# A minibinder variant series against urease accessory protein UreE

The target is urease accessory protein UreE from Bacteroidota.

Target sequence: MLVKEKIGNLSTIDTGNKTIDWLNLEWYETGKRIMHKRSQSGVEVIMKFLNENQNLTQGDVLYQDSESVIAINIQPCEVLIIRPQNMYQMACICYEIGNKHLPLFYEDEEVLVAYDAPLFRLIASSGYQVEKGERKLISPLKTTVAAHGHSGNGETLFSKIMRLTNPQE

Starting binder sequence: DDEVTDDEYDDFDMLVDFFEARGVAPALIREYRSLKRRFADAEGEEEKRLFKQMRPVVVKLIAAFLAQLAASGASQ

Predicted complex (target, then binder):
Amino acid sequence: MLVKEKIGNLSTIDTGNKTIDWLNLEWYETGKRIMHKRSQSGVEVIMKFLNENQNLTQGDVLYQDSESVIAINIQPCEVLIIRPQNMYQMACICYEIGNKHLPLFYEDEEVLVAYDAPLFRLIASSGYQVEKGERKLISPLKTTVAAHGHSGNGETLFSKIMRLTNPQE
Amino acid sequence: DDEVTDDEYDDFDMLVDFFEARGVAPALIREYRSLKRRFADAEGEEEKRLFKQMRPVVVKLIAAFLAQLAASGASQ
């Protein structure tokens, strides 16, 4: 089935007693515009969000009929859980993570970032309350930095041109 | 490779937007946009076929852009 836009979210759509057919995504896939996935029930789902970025999140509905819905389930992953003790610490840690061009998430006064052992050691050695855990990375902080590329991979325009014009095909 | 990838599509679309803003080869821009519209509704082998057709258009656009840069540098 082809999906060109999300319909809504389980939190806002009345689905009644319909069966939920979950489509599992990793947190880092939610910004992609083209995805070929298979739901838990085995439905092939082709997502093409080509006209506008959908920025999928937990419980977003892609399809609904009389019997079922297909909805997004974000997979848990290893994270760093940082608990700033005051606004100064919050500002510092958000600035530090942002300066590294890492996606960060905020929920229930906790700053979440995907687990990275060097980052864990740095944050811990800097005196923050931090621990390793498992969470769904759902609530990203909004940024005006180029969302294109969905990863902020840092590749320059020139580098992209050279790669695409390489005659190695 | 025949696979449609989000990364390669993003590269195409970003480059085409960049070239369009600079007035590079409007006819090639229209050709890309026509392929993109058909690609949006395609599935299976038709999807792969259309995506494969988008790459040569982007390569031609890159060539046109580089030629435009060379001409601009020469006239400065």

All structures and binding outcomes described here are computed rather than measured.

## Round 1

As a variant of the starting design, the first parent, F18→W with F39→I and F65→Y is predicted to be a weaker binder. In the parent, F39 on helix 2 lies against target I34, K48 and L50, while binder F18 and F65 meet helical target residues L157 and I161, respectively. The variant cannot be placed reliably, so contacts do not reveal which edit is responsible. The parent is retained.

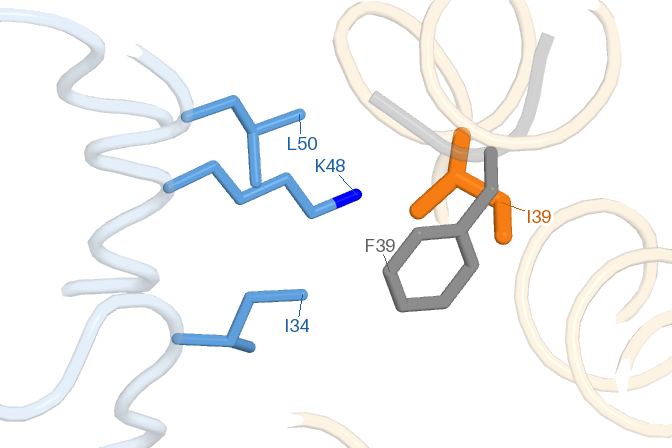
F39→I near target I34, K48 and L50, with the old side chain in gray, the new one in orange and target residues in blue. Dashes in these pictures mark polar contacts in a single prediction; the discussion ignores those that don't recur across predictions.

## Round 2

Following D13→Y, the binder is expected to bind the target far more tightly. On helix 1, D13 forms a salt bridge with target R33, whereas Y13 rests against target R33 and N51 and hydrogen bonds to the N51 backbone. Binder Y9 also gains a hydrogen bond to the target L50 backbone, and binder K36 engages L50 and N51. A broad ring with a polar tip probably suits this loop surface better than a charge pair alone. This variant becomes the parent.

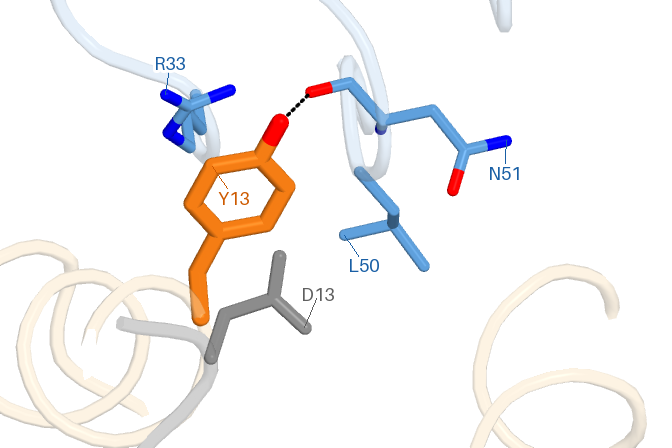
D13→Y near target R33, L50 and N51.

## Round 3

Relative to the parent, D41→H is predicted to make a far poorer binder. D41, at the end of helix 2, forms a salt bridge with target K4. Histidine keeps a hydrogen bond to that lysine but is mostly uncharged, suggesting that the negative charge matters here. The parent keeps D41.

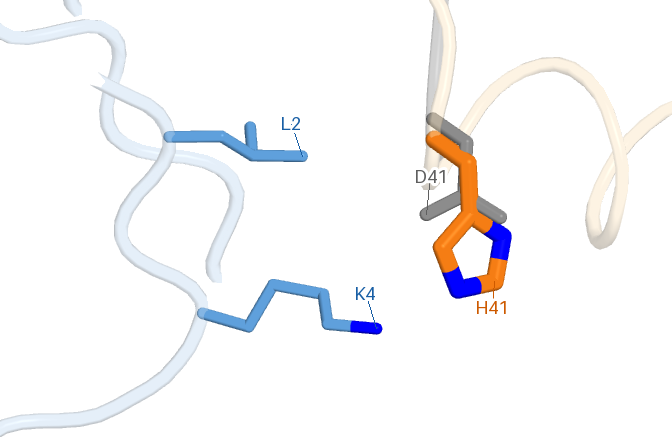
D41→H beside target L2 and K4.

## Round 4

Modelling indicates that A40→E weakens the interface. On helix 2, A40 only grazes target L2, K4, K48 and L50. Glutamate reaches K4 and L50 but forms no salt bridge, so it may pay for partly burying a charge with little in return. The edit is dropped.

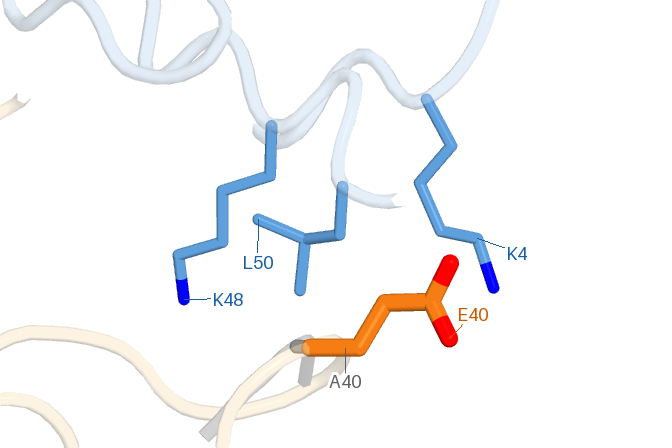
A40→E near target K4, K48 and L50.

## Round 5

In the variant with D6→N, D10→E and V59→T, the binder's predicted hold on the target is stronger. On helix 1, N6 preserves the contact with target K32 and the hydrogen bonds to the backbone of target R33 and I34. The longer E10 keeps the salt bridge to R33 and adds packing against it, while T59 on helix 3, like the valine, makes no consistent contact. Binder L66 gains target I161, and binder L15 loses target L157. The added packing may help, but this round isolates no single edit. All three pass into the new parent.

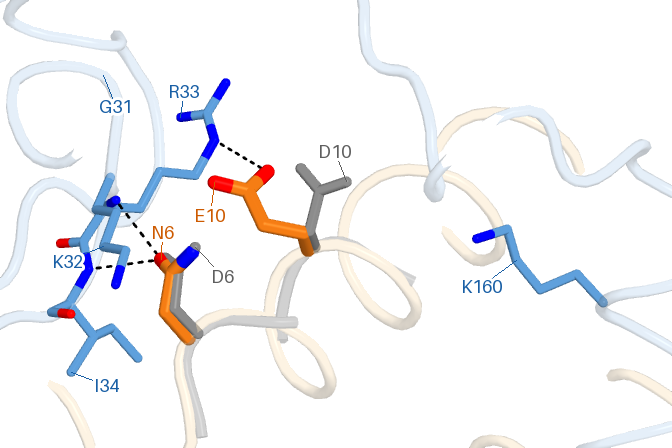
D6→N and D10→E with target G31, K32, R33, I34 and K160.

## Round 6

As a variant of the parent, A40→Y is predicted to be about equally effective. Tyrosine settles against target K4, K48 and L50, which alanine only brushes, while binder L66 loses target I161. The site evidently has room for a large neutral residue, so the earlier glutamate penalty probably reflects charge more than size. The parent keeps A40.

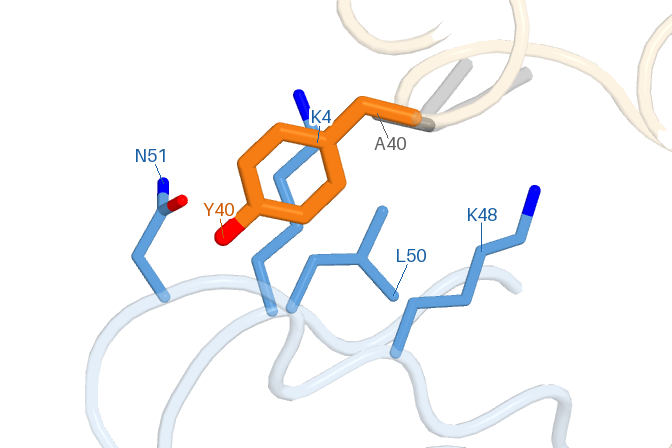
A40→Y beside target K4, K48, L50 and N51.

## Round 7

Following N6→D, D11→E and L15→M on helix 1, the binder is expected to bind about as tightly as the parent. D6 keeps the contacts of N6. Position 11 trades salt bridges with target K160 and R163 for hydrogen bonds to the backbone of target L157 and F158, and position 15 moves from target I161 to those same two residues. The pose shifts, suggesting that this target helix accepts more than one arrangement. None of the edits is kept.

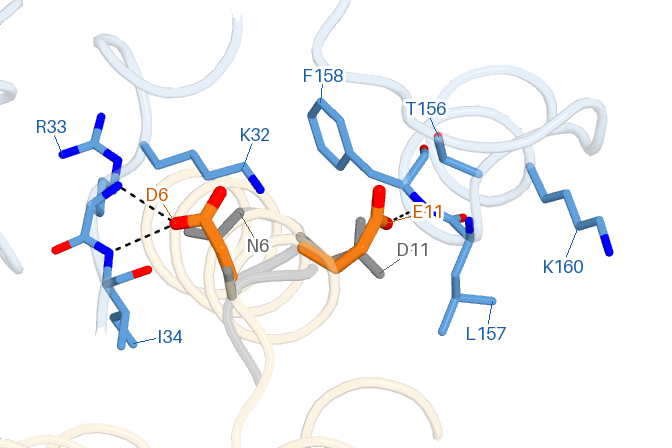
D11→E and N6→D with target K32, R33, I34, T156, L157, F158 and K160.

## Round 8

Relative to the parent, F18→M gives a roughly equivalent binder in the prediction. F18 on helix 1 contacts target L157, whereas methionine meets target M162 in a shifted pose. Binder D11 gives up its salt bridges and bonds to the backbone of target L157 and F158. The new contacts appear to offset those lost, and the parent stands.

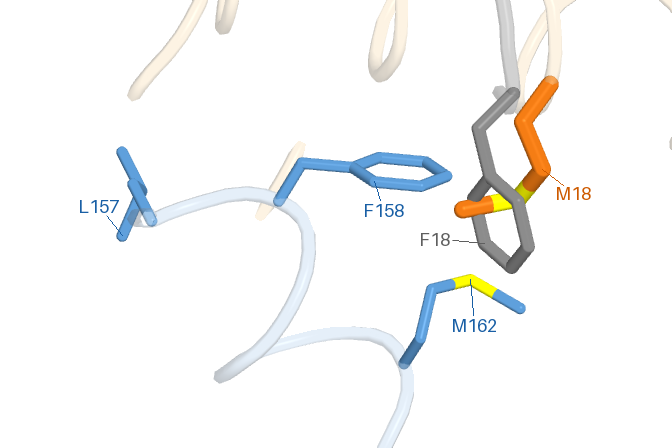
F18→M near target L157, F158 and M162.

## Round 9

Modelling indicates that E10→V leaves the interface about as strong as before. Glutamate packs and pairs with target R33, which valine scarcely reaches, and binder D11 and M14 also stop packing against target K160. The salt bridge from position 10 thus seems dispensable, a caution against crediting E10 alone for round 5. The edit is not carried forward.

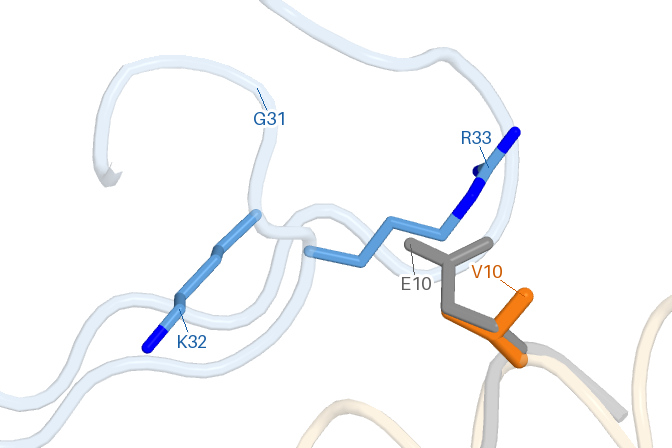
E10→V beside target G31, K32 and R33.

## Round 10

In the N6→E variant, the binder's computed hold on the target is far weaker. Glutamate touches target K32 and I34 but loses the hydrogen bonds that asparagine makes to the backbone of target R33 and I34. Aspartate has the same charge and retains those bonds, so the extra length is the likelier problem. The parent keeps N6.

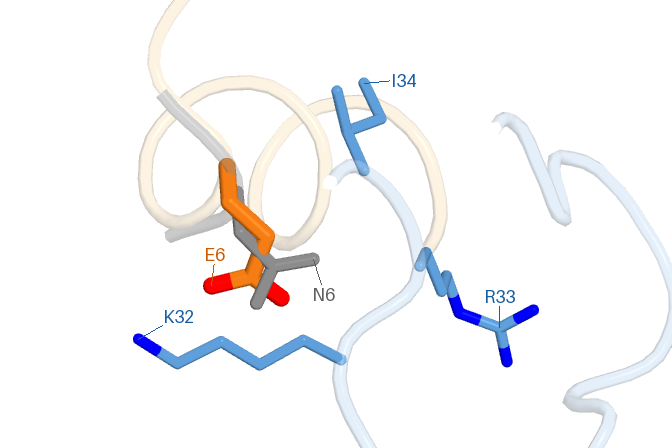
N6→E near target K32, R33 and I34.

## Round 11

As a variant of the parent, Y9→I with K36→D and F39→Q is predicted to be a far weaker binder. In the parent, Y9 and F39 both cover target I34 and L50, and binder K36 touches L50 and hydrogen bonds to target N51. Removing two rings from this hydrophobic patch is a plausible cause, but the variant has no dependable pose and the edits cannot be separated. All are discarded.

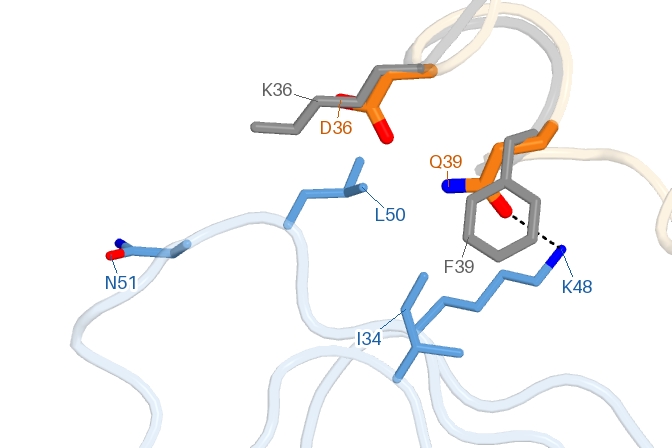
F39→Q and K36→D with target I34, K48, L50 and N51.

## Round 12

Following N6→I, the binder is expected to bind far less tightly. Isoleucine leans on target I34 and shares a main-chain hydrogen bond with it, but the bond to target R33 is lost. A new salt bridge from binder D7 to target K32 apparently fails to compensate. Together with N6→E, this suggests that position 6 needs a side chain that is both short and polar. The parent is unchanged.

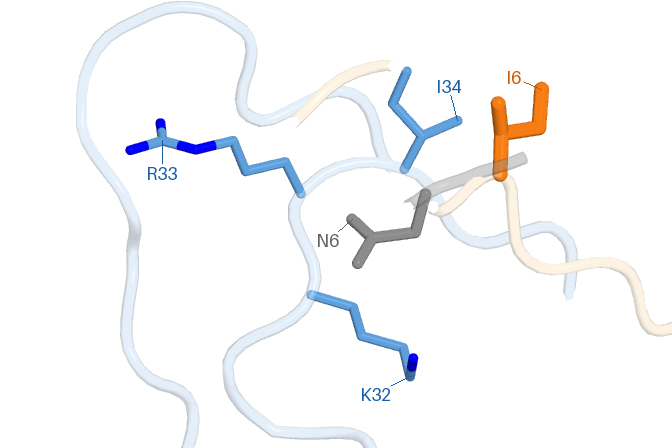
N6→I beside target K32, R33 and I34.

## Round 13

Relative to the parent, E10→D, Y13→D and F19→A on helix 1 are predicted to make a far poorer binder. Both aspartates form salt bridges with target R33, but the packing from these positions disappears, as do the hydrogen bonds from binder Y9, Y13 and K36 to target L50 and N51. Position 19 has no persistent target contact with either residue, so any effect there is probably indirect. The edits are set aside.

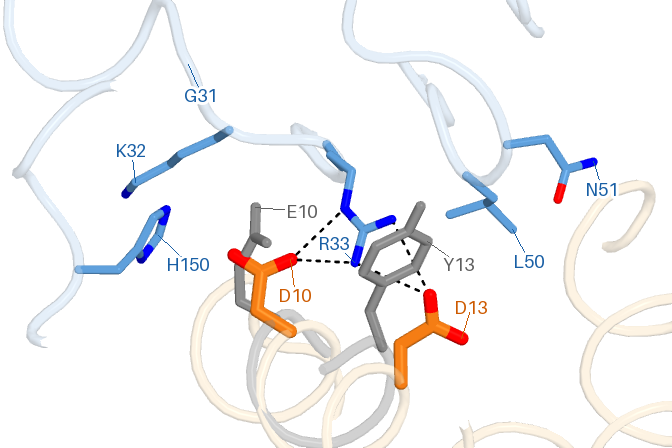
Y13→D and E10→D with target G31, K32, R33, L50, N51 and H150.

## Round 14

Modelling indicates that Y13→D alone weakens the interface. The contacts of tyrosine with target R33 and N51 vanish, and aspartate finds no stable partner. Binder Y9 loses its hydrogen bond to target L50, and binder E10 its salt bridge to R33. This supports a role for Y13 in organizing its neighbours, while the larger loss in round 13 suggests an added cost from one or both accompanying edits. The parent keeps Y13.

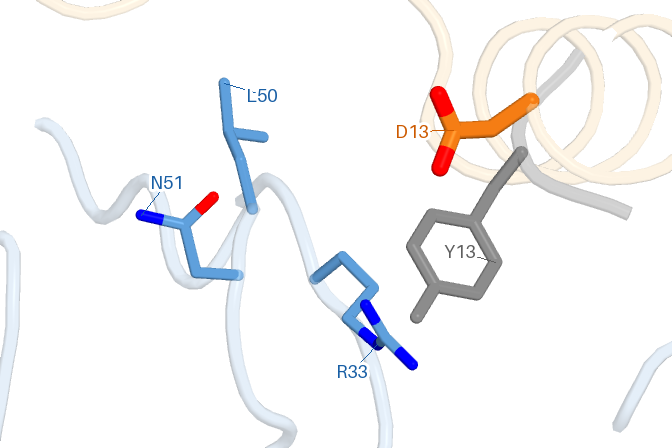
Y13→D near target R33, L50 and N51.

## Round 15

In the variant with N6→D, E10→V and L15→M, the binder's predicted hold is essentially unchanged. D6 maintains the hydrogen bonds to the backbone of target R33 and I34, and binder M15 stays on target I161. Binder V10 largely withdraws from R33, and binder D11 loses its salt bridge to target R163. Those charge pairs again seem less important than the backbone bonds. The parent is retained.

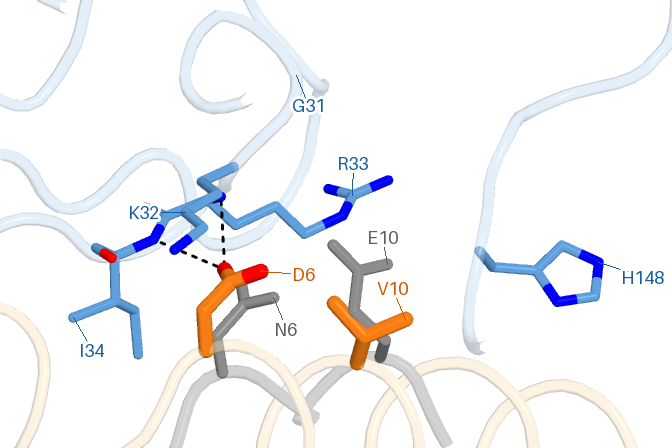
N6→D and E10→V with target G31, K32, R33, I34 and H148.

## Round 16

As a variant of the parent, D11→R is predicted to bind about equally well. The charge reversal removes salt bridges to target K160 and R163, and arginine instead hydrogen bonds to the target L164 backbone. Binder M14, L15 and F18 gain packing on this target helix as binder I62, F65 and L66 lose some, an exchange that may explain the tolerance. The edit is not adopted.

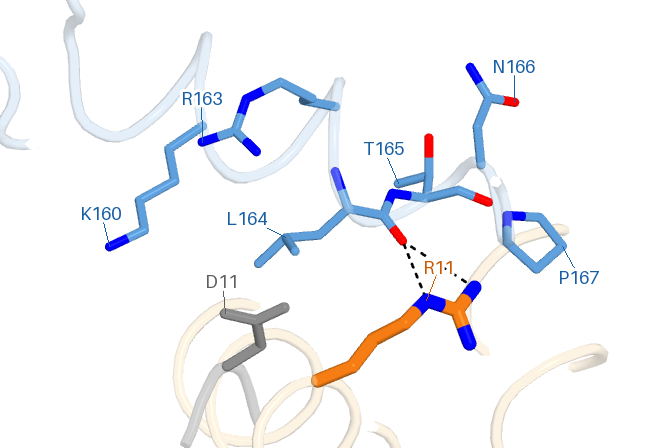
D11→R near target K160, R163, L164, T165, N166 and P167.

## Round 17

Following V4→Y, E43→V and E47→R, the binder is expected to bind far less tightly. The parent's loop residues V4 and E43 touch target I34 and I46, respectively, and its E47 on helix 3 hydrogen bonds to target H36 and pairs with target K48. Arginine could repel that lysine, but with three edits and no trustworthy pose the cause is unresolved. The parent stands.

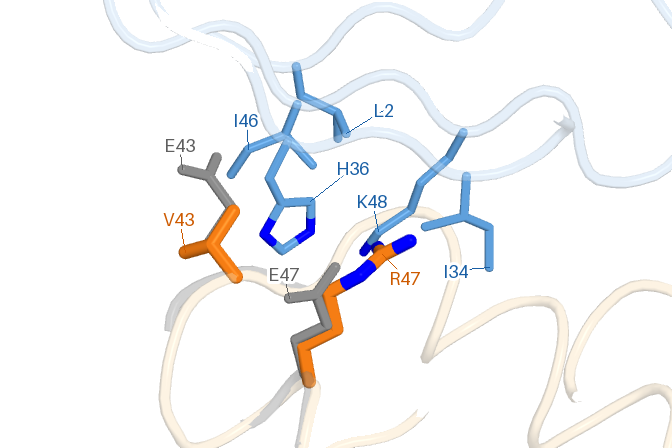
E47→R and E43→V, with the variant laid onto the parent's pose, near target L2, I34, H36, I46 and K48.

## Final design and target preferences

The best design is the round 5 variant, carrying D6→N, D10→E, D13→Y and V59→T. It is predicted to bind far better than the starting design, and its interface is modelled with confidence.

Final binder sequence: DDEVTNDEYEDFYMLVDFFEARGVAPALIREYRSLKRRFADAEGEEEKRLFKQMRPVVTKLIAAFLAQLAASGASQ

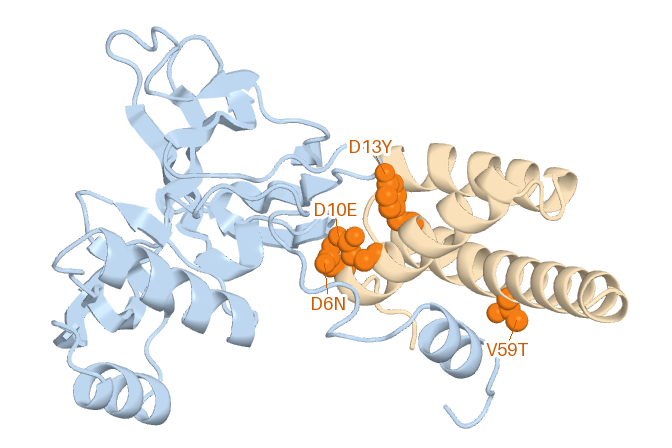
The final complex, with the target in pale blue, the binder in pale orange and side chains that differ from the start as orange spheres.

The predictions favor a binder anchored on target K32 to I34 and K48 to N51. Binder position 6 calls for a short polar side chain, asparagine or aspartate, that bonds to the target backbone. Position 13 favors tyrosine, spanning target R33 and N51, and position 41 favors aspartate opposite target K4. Binder Y9, K36, F39 and E47 supply aromatic packing and polar contacts in the same region and appear worth keeping, although they are altered only alongside other residues.

The target helix from L157 to T165 appears more forgiving. It accepts methionine in place of the hydrophobic residues at binder positions 15 and 18, and either charge at position 11. Elsewhere on the binder, valine at 10 and tyrosine at 40 are tolerated without predicted gain. The predictions argue against glutamate or isoleucine at 6, aspartate at 13, glutamate at 40 and histidine at 41, and against replacing several interface aromatics at once.